The starting design is an antibody Fv set against an endonuclease from Candidatus Uhrbacteria, possibly a single domain of that protein.

Target: MITVYALLSEFDGTLYIGMCKDLDRRLSEHNSGRNRSTKHKRPFRVILTETHPDFIVGRIREKWLKSGEGRRYIKQHAGIV

Starting design: VH: EVQLVESGAEVVKPGASVKMSCKASGYTFTSFFMHWIKQTPGQGLEWIGAILPLFDVKSYTQKFKVKATLTSDKSSSTAYMQLSSLTSEDSAVYFCARFEGKGRPEFAYWGQGTSVTVSS VL: DIVMTQSPASLTVSLGQRATISCRASKSLLIEPKNYLHWYQQRPGQPPKLLIYLASKLESGVPARFNGSGSGTDFTLNIHPVEEEDAATYYCQHTYELPLTFGSGTKLEIK

Co-folded model of the target and the binder:
């Protein structure tokens, strides 16, 4: 099972979209500054999660969510958590 | 062009509340944090906090968590800050501001400032 | 909270000379290769105006006589040659982490 997710930067309001097996660990890595590309945008909050059967299906969905159409979908369907 | 236009000067009594506004134009209002900054002669510039209208996400400096309340109205592209239980220490100029964006986290856009005077 | 210490609090400079303003952060502002330190100019009765971003990058429309340098915890704003319209208060500010904090300001006067 693969989680495809969207994070909201509480620093600048930008979205980070990714996939992982363990979202709690991945979120901790982003928020602790262990990812140099996102360190300056901490902290992050999860605003969307989706479960998918494998990396192939998950990557297809992740790629679509990163597109303009997918980002509009996130803004319309992501909830305040 | 990005513009931030703030509400007019306020003269208010101690213990009262005041609500000021920052009307935004020239960009997608809901997609950027609106920041608020206090300016006094003695303490200079202090960051109060910010609101992201899209998800109603708010962040405050600890000093201002009880004093200030940030809200927004998406339909009018207007951010609001309410200050409660006013004292003379709240007399200041209050700016709204926005980051440049696109990986530039510096204040490129500023409102003209709202002067608040707390007097008896 | 990151403490931003500016010096001097004020200075007076002759027209055409060099003004040097120092800013020190209590914590490194470097996330390689960027320093999250910015400089603002504020003329009386106006909002702050961005001059320099990411320590050394000149904002569009700002004259080349403004120069930012430094890294980590120590940063400098230089103005050379100083002109009449440079009479203002200058602030450093960081965006490394929340809360955002400003230096106490440096008032520049021209004699």
């Amino acid at each position: 099972m693969i989680t495809v997710y969207a994070l909201l930067s509480e620093f600048d309001g930008t979205l980070y979209i990714g996939m992982c097996k363990d979202l709690d660990r991945r979120l901790s890595e982003h928020n602790s500054g262990r990812n140099r590309s996102t360190k300056h945008k901490r902290p992050f909050r999860v605003i969307l999660t989706e479960t998918h059967p494998d990396f192939i299906v998950g990557r297809i969905r992740e790629k679509w969510l990163k597109s303009g159409e997918g980002r509009r979908y996130i803004k319309q369907h992501a909830g305040i958590v | 062009e990005v513009q931030l236009v703030e509400s007019g000067a306020e003269v208010v009594k101690p213990g009262a509340s005041v609500k000021m506004s920052c009307k935004a134009s020239g960009y997608t209002f809901t997609s950027f944090f609106m920041h608020w900054i206090k300016q006094t002669p003695g303490q200079g510039l202090e960051w109060i906090g910010a609101i992201l209208p899209l998800f109603d996400v708010k962040s405050y400096t600890q000093k201002f968590k009880v004093k200030a309340t940030l809200t927004s109205d998406k339909s009018s592209s207007t951010a609001y800050m309410q200050l409660s239980s006013l004292t003379s220490e709240d007399s200041a100029v209050y700016f709204c501001a926005r980051f440049e964006g696109k990986g530039r986290p510096e204040f490129a856009y500023w409102g003209q400032g709202t002067s608040v005077t707390v007097s008896s | 909270d990151i403490v931003m210490t500016q010096s001097p609090a004020s200075l007076t400079v002759s027209l055409g000379q060099r003004a040097t303003i120092s800013c020190r952060a209590s914590k490194s502002l470097l996330i390689e290769p960027k320093n999250y330190l910015h400089w603002y100019q504020q003329r009386p009765g106006q909002p702050p105006k961005l001059l320099i971003y990411l320590a050394s990058k000149l904002e569009s429309g700002v004259p080349a006589r403004f120069n930012g340098s430094g890294s980590g915890t120590d940063f400098t704003l230089n103005i050379h040659p100083v002109e009449e319209e440079d009479a203002a208060t200058y602030y450093c500010q960081h965006t490394y982490e929340l809360p955002l904090t400003f230096g106490s300001g440096t008032k520049l006067e021209i004699k």

Numbering runs sequentially along each chain. In CDR-H2, heavy-chain L52, F55 and V57 gather around target L8, while heavy-chain L54 rests on target K75. Target F11, in a loop, is surrounded by heavy-chain F33, F99 and P105 and light-chain T95, L98 and L100. CDR-L1 lies against target K39 and H40.

Every structure and outcome here reflects a computed view of the interface, not a laboratory measurement. Each candidate makes one or more replacements in the template, the best design so far, and is compared with it.

What does heavy-chain S31G do in CDR-H1, where the serine grazes target K75? Computed binding goes down, and the template stays. The candidate has no reliable pose, though glycine may make the loop too flexible.

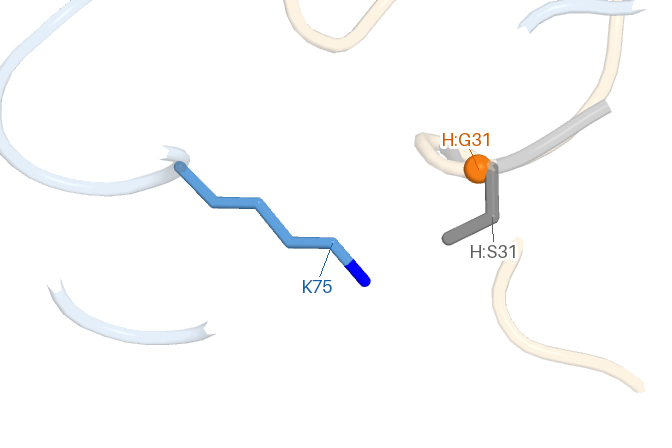
Heavy-chain S31G beside target K75, with the old side chain gray, the new one orange and target residues blue. Here and below, any dashes link polar atoms that lie close in one sampled model; the text counts only contacts that most of the models share.

How does heavy-chain F55L + D56E + light-chain I31T + Y36V fare? Heavy-chain F55 lies against target L8, I47 and A78, and D56 has no steady partner. Both light-chain residues touch target H40, and I31 also reaches target K39. The set is predicted to be very damaging and is dropped. No dependable pose emerges, plausibly because nonpolar surface shrinks in both chains.

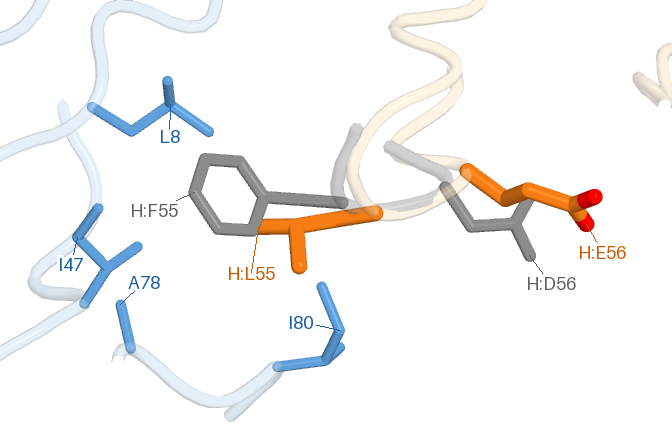
Heavy-chain F55L + D56E laid onto the template's pose, near target L8, I47, A78 and I80.

What follows from heavy-chain F33L, which removes a CDR-H1 ring lying along target E10 through G13? It is predicted to be tolerated, with no gain, so the template stands. Leucine touches only target D12, and light-chain L100 loses target F11. The ring's broader contact apparently brings little net benefit.

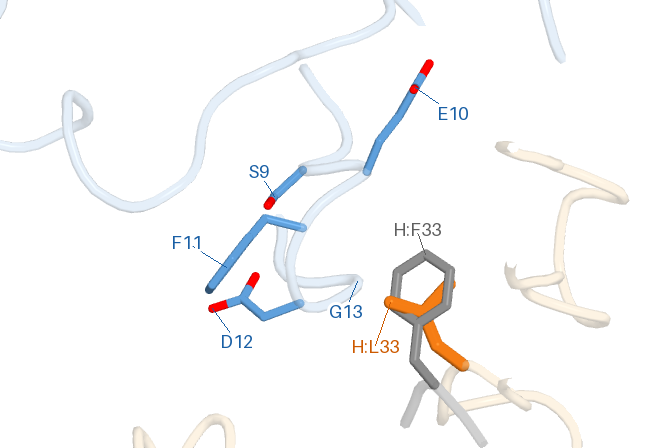
Heavy-chain F33L beside target S9 through G13.

And what of heavy-chain F33L + G103S + P105R + light-chain T95S? F33 lines the same target loop, G103 has no steady contact, and P105 and T95 both touch target F11. This candidate is predicted to be advantageous and becomes the template. Heavy-chain R105 keeps target F11 and hydrogen-bonds to the backbone of target H40, while L33 meets target D12 and S103 stays free. In the light chain, S95 only grazes target F11, I31 loses target K39, and Y36 loses target H40. The new hydrogen bond may contribute, but its effect is not isolated.

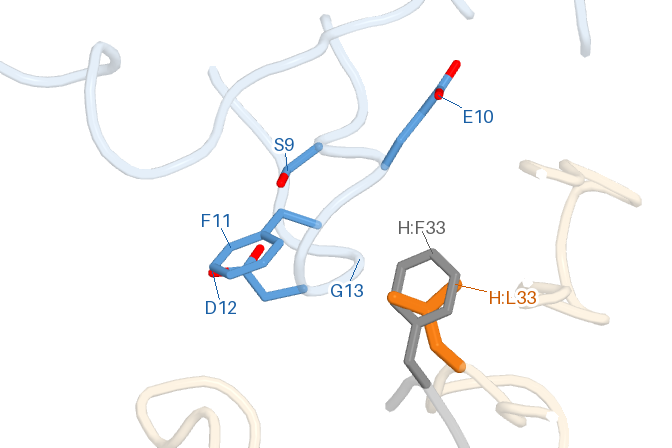
Heavy-chain F33L with target S9, E10, F11, D12 and G13.

Where does heavy-chain F99Y + R105N + light-chain L98G lead? F99 now brushes target F11, R105 engages target F11 and H40, and L98 covers target F11 and P43. The modelled interaction gets much weaker, and the template is kept. There is no trustworthy pose, and lost packing around target F11 is only a possible cause.

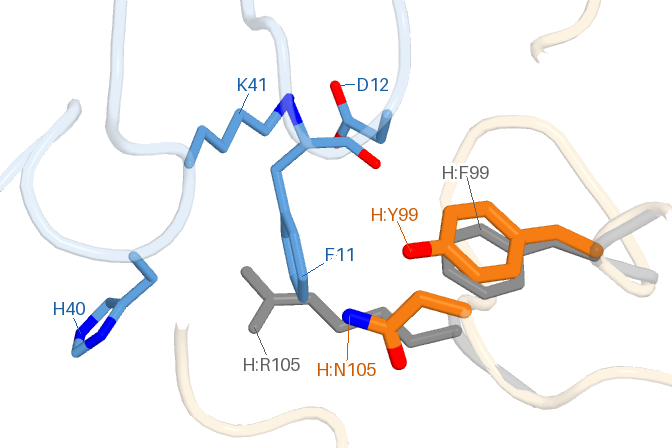
Heavy-chain F99Y + R105N laid onto the template's pose, near target F11, D12, H40 and K41.

What happens with heavy-chain L54D + F99Y + K102H + light-chain I31T? L54 rests on target K75, F99 brushes target F11, and I31 touches target H40. K102 hydrogen-bonds to the backbone of target G13 and leans on target T14. The combination is predicted to be harmful and is set aside. Heavy-chain Y99 gains a hydrogen bond to the target F11 backbone and touches target D12. However, heavy-chain D54 only skims target K75, H102 only skims target D12 and T14, and light-chain T31 has no steady partner. These losses seem to outweigh the added bond.

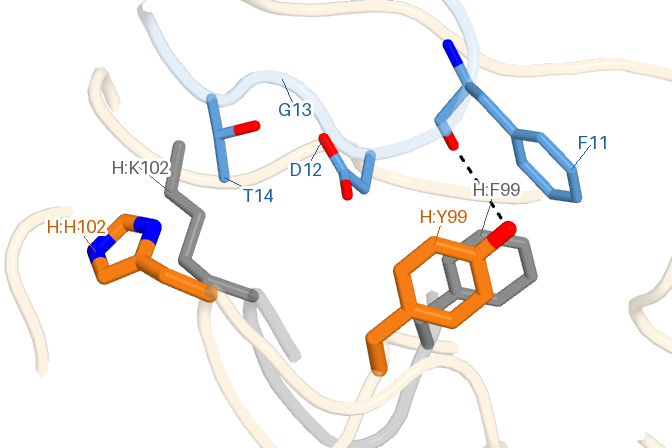
Heavy-chain F99Y + K102H beside target F11 through T14.

What does heavy-chain F55D do where the ring sits among target L8, I47, K75 and A78? Computed binding falls steeply, so phenylalanine stays. No pose can be assigned with confidence. Despite the nearby lysine, this patch is largely nonpolar and probably suits a short, charged side chain poorly.

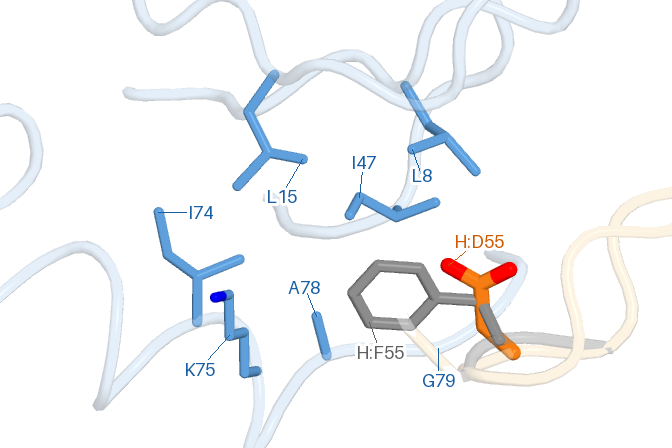
Heavy-chain F55D laid onto the template's pose, among target L8, I47, K75 and A78.

How is heavy-chain L33Y received, given that the leucine touches target D12? It is predicted to be highly damaging, and leucine is retained. The complex has no settled pose. A larger, rigid ring with a hydroxyl may crowd the target loop.

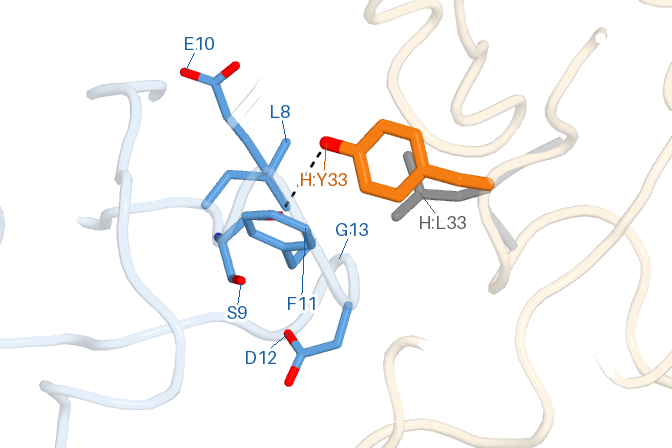
Heavy-chain L33Y beside target L8 through G13.

What comes of heavy-chain F55M + K58W + light-chain I31T? F55 covers the patch around target L8 and I47, the backbone of K58 hydrogen-bonds to target R45, and I31 touches target H40. The modelled interaction weakens greatly, leaving the template unchanged. Without a reliable pose, the loss cannot be divided among the replacements, although flexible methionine may be a poor stand-in for a flat ring.

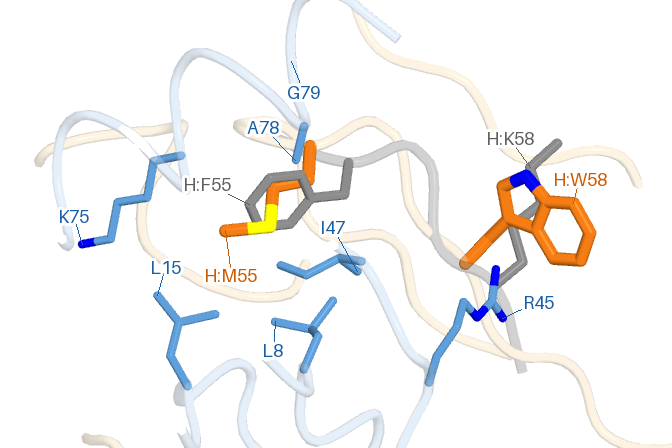
Heavy-chain F55M + K58W near target L8, R45, I47, K75 and A78.

What is the effect of heavy-chain L52F, at a CDR-H2 leucine touching target L8? Computed binding goes up, and this becomes the template. The ring keeps target L8 and reaches target G13, while heavy-chain L33 picks up target F11. Because glycine has no side chain, it probably leaves room that the larger residue can fill.

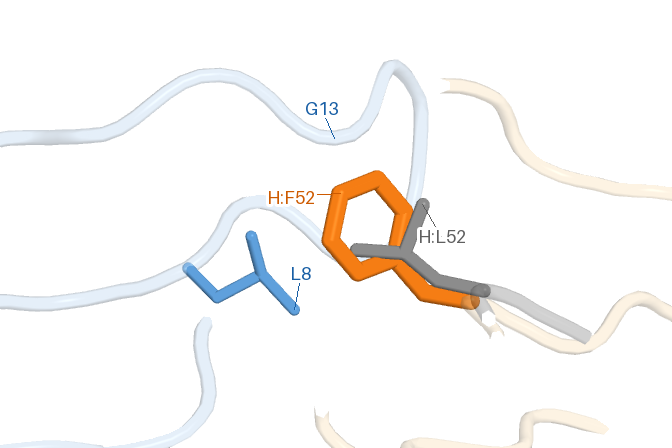
Heavy-chain L52F with target L8 and G13.

How about heavy-chain L33I + F55T + light-chain L98F + L100D? All three leucines touch target F11, L33 also meets target D12, and F55 occupies its nonpolar patch. The candidate is predicted to be very harmful and is discarded. It yields no credible pose. Losing the CDR-H2 ring or putting a charge beside target F11 could each be responsible, as could the other changes in shape.

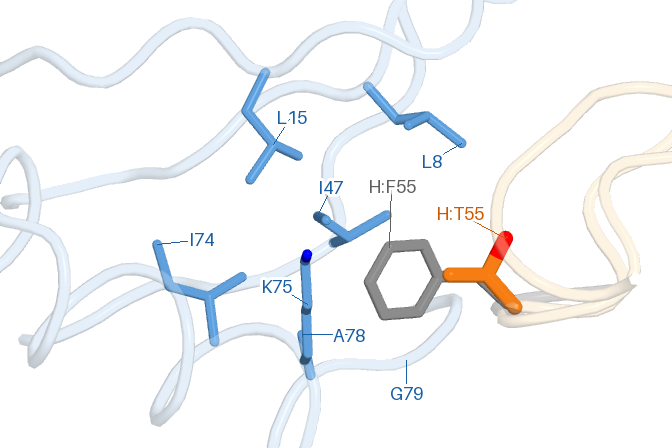
Heavy-chain F55T laid onto the template's pose, among target L8, I47, K75 and A78.

What if heavy-chain L33F restores the original ring, where leucine now touches target F11 and D12? Computed binding drops sharply, so leucine remains. The ring meets only target E10, and heavy-chain V57 and S59 lose their contacts with that residue. Phenylalanine and leucine are about equivalent in the starting design, so the intervening replacements, perhaps the bulkier heavy-chain F52, seem to leave less room.

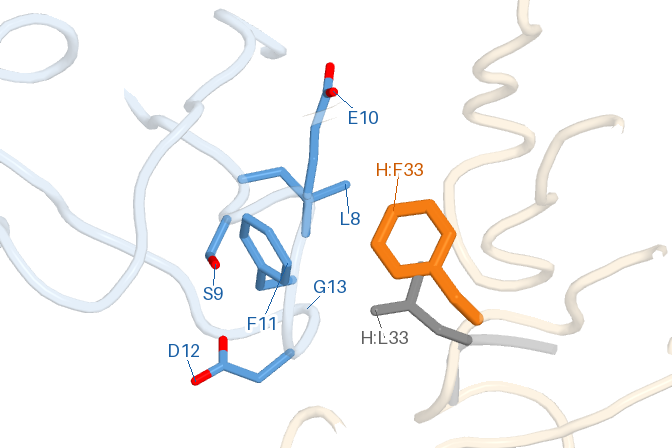
Heavy-chain L33F beside target L8 through G13.

What does light-chain L98N do in CDR-L3, where leucine lies against target F11? The modelled interaction becomes far weaker, and the template holds. No pose is dependable, but a polar amide is probably a poor partner for the target's aromatic ring.

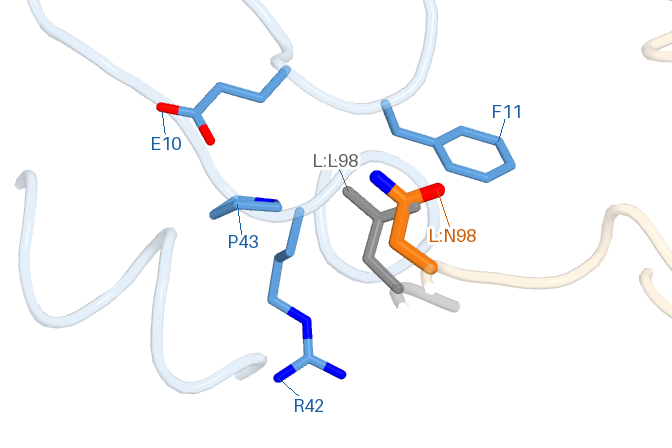
Light-chain L98N near target E10, F11, R42 and P43.

How does heavy-chain F55Y + S59D + F99L turn out? F55 contacts target L8, I47, K75 and A78, S59 touches target E10, and F99 touches target F11. It is predicted to be severely damaging and is not kept. With the pose uncertain, possible causes include a buried hydroxyl, repulsion from target E10 and reduced cover for target F11.

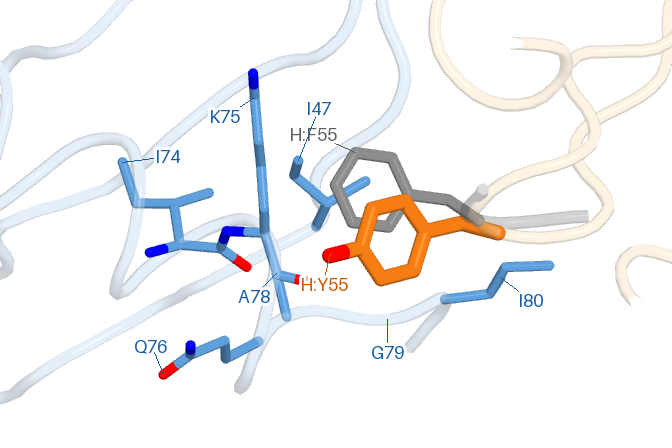
Heavy-chain F55Y laid onto the template's pose, near target I47, I74, K75 and A78.

What results from light-chain I31E, at the isoleucine resting on target H40? Computed binding goes down a long way, and isoleucine stays. Glutamate still touches target H40, so the contacts do not explain the loss. Partly burying a charge may be costly here.

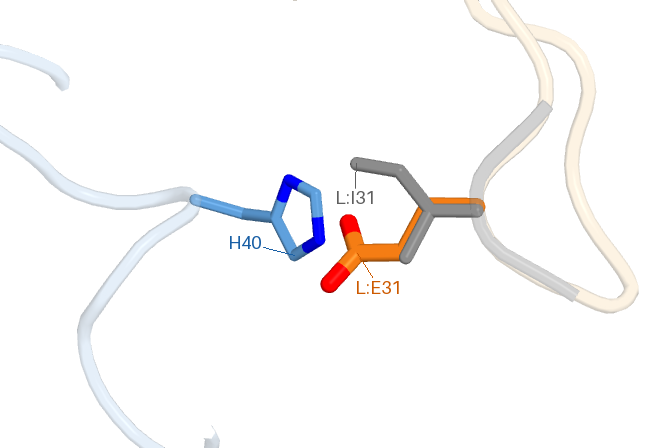
Light-chain I31E beside target H40.

What does heavy-chain F99Y do alone, at the CDR-H3 ring lying against target F11? It is predicted to be helpful and enters the template. Tyrosine hydrogen-bonds to the backbone of target F11, and heavy-chain L33 shifts from target F11 to G13. The hydroxyl probably adds a polar anchor without sacrificing the ring. The earlier losses involving F99Y therefore likely reflect the accompanying replacements or the different template.

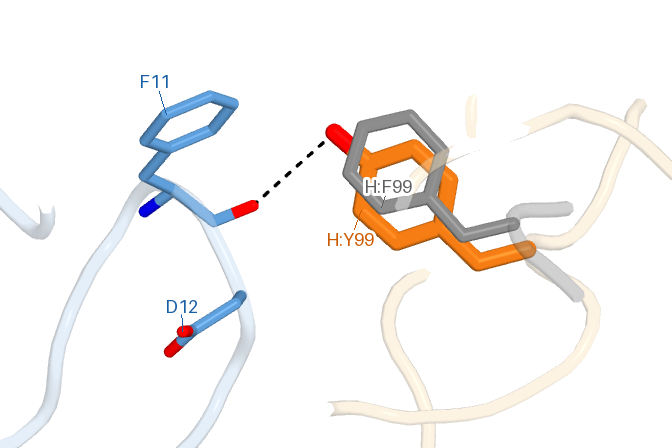
Heavy-chain F99Y with target F11 and D12.

How does heavy-chain F55Q fare, replacing the ring among target L8, I47, K75 and A78? The modelled interaction is much weaker, so phenylalanine is kept. No clear pose forms. Like every other replacement here, alone or in company, it fits the inference that this patch prefers a fully nonpolar ring.

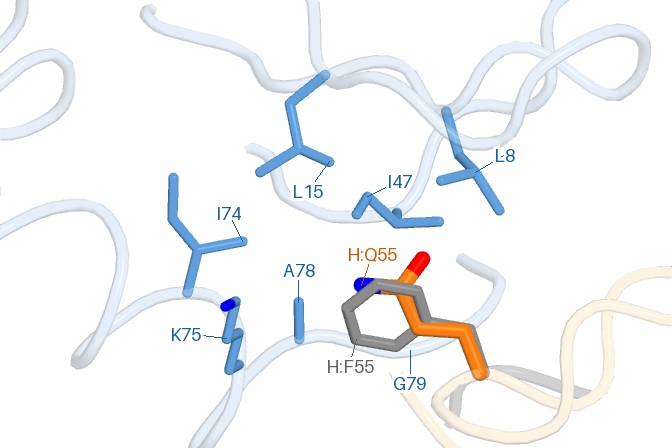
Heavy-chain F55Q laid onto the template's pose, among target L8, I47, K75 and A78.

What happens with heavy-chain S31D + E100R + R105V? S31 and E100 have no steady target contact, while R105 touches target F11 and bonds to the target H40 backbone. Computed binding rises, and the candidate becomes the template. Heavy-chain D31 forms a salt bridge with target K75, R100 has no steady partner, and V105 keeps target F11 without the hydrogen bond. Light-chain L98 gains target E10, and L100 loses target F11. The salt bridge is a plausible contributor, but no single replacement can take the credit.

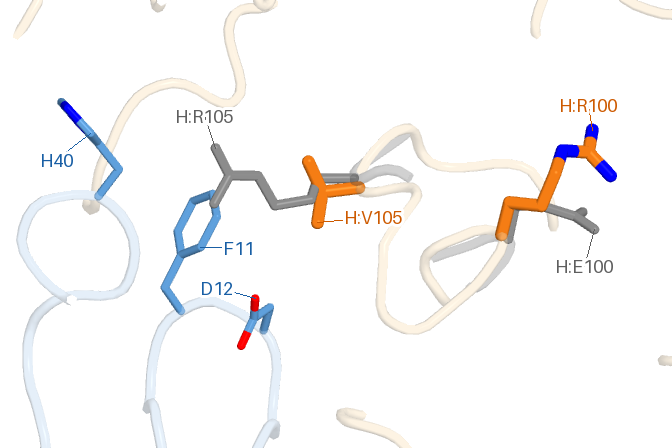
Heavy-chain E100R + R105V near target F11, D12 and H40.

This last template is the best design overall, with a confidently modelled interface and far stronger predicted binding than the start. It carries heavy-chain S31D + F33L + L52F + F99Y + E100R + G103S + P105V + light-chain T95S.

Final design: VH: EVQLVESGAEVVKPGASVKMSCKASGYTFTDFLMHWIKQTPGQGLEWIGAIFPLFDVKSYTQKFKVKATLTSDKSSSTAYMQLSSLTSEDSAVYFCARYRGKSRVEFAYWGQGTSVTVSS VL: DIVMTQSPASLTVSLGQRATISCRASKSLLIEPKNYLHWYQQRPGQPPKLLIYLASKLESGVPARFNGSGSGTDFTLNIHPVEEEDAATYYCQHSYELPLTFGSGTKLEIK

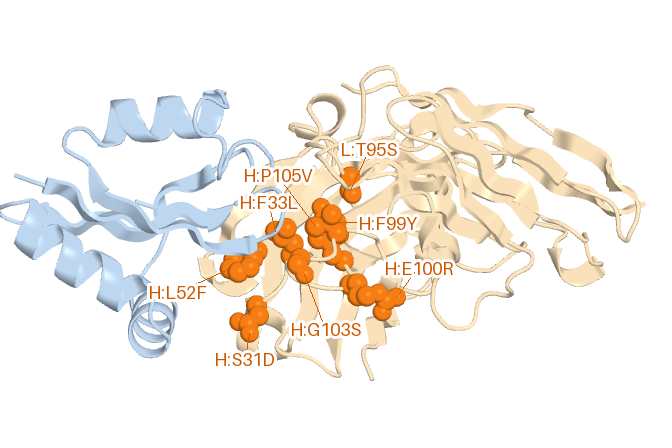
The whole final complex, with the target pale blue, the binder pale orange and side chains that differ from the start as orange spheres.

Against this target, the predictions favor nonpolar cover over two areas. Around target L8 and I47, they favor phenylalanine at heavy-chain 55, supported by another at heavy-chain 52 that reaches target G13. Around target F11, they favor leucine at light-chain 98 and a tyrosine at heavy-chain 99 that bonds to the target backbone. Nearby, leucine suits heavy-chain 33, and isoleucine at light-chain 31 suits target H40.

The favored design also pairs heavy-chain D31 with target K75, heavy-chain K102 with the target G13 backbone, and heavy-chain V105 with target F11, though none of these is tested alone. The predictions argue against giving up heavy-chain F55, placing glycine at heavy-chain 31, putting an amide at light-chain 98 or an acid at light-chain 31, and returning a ring to heavy-chain 33 once its surroundings have changed.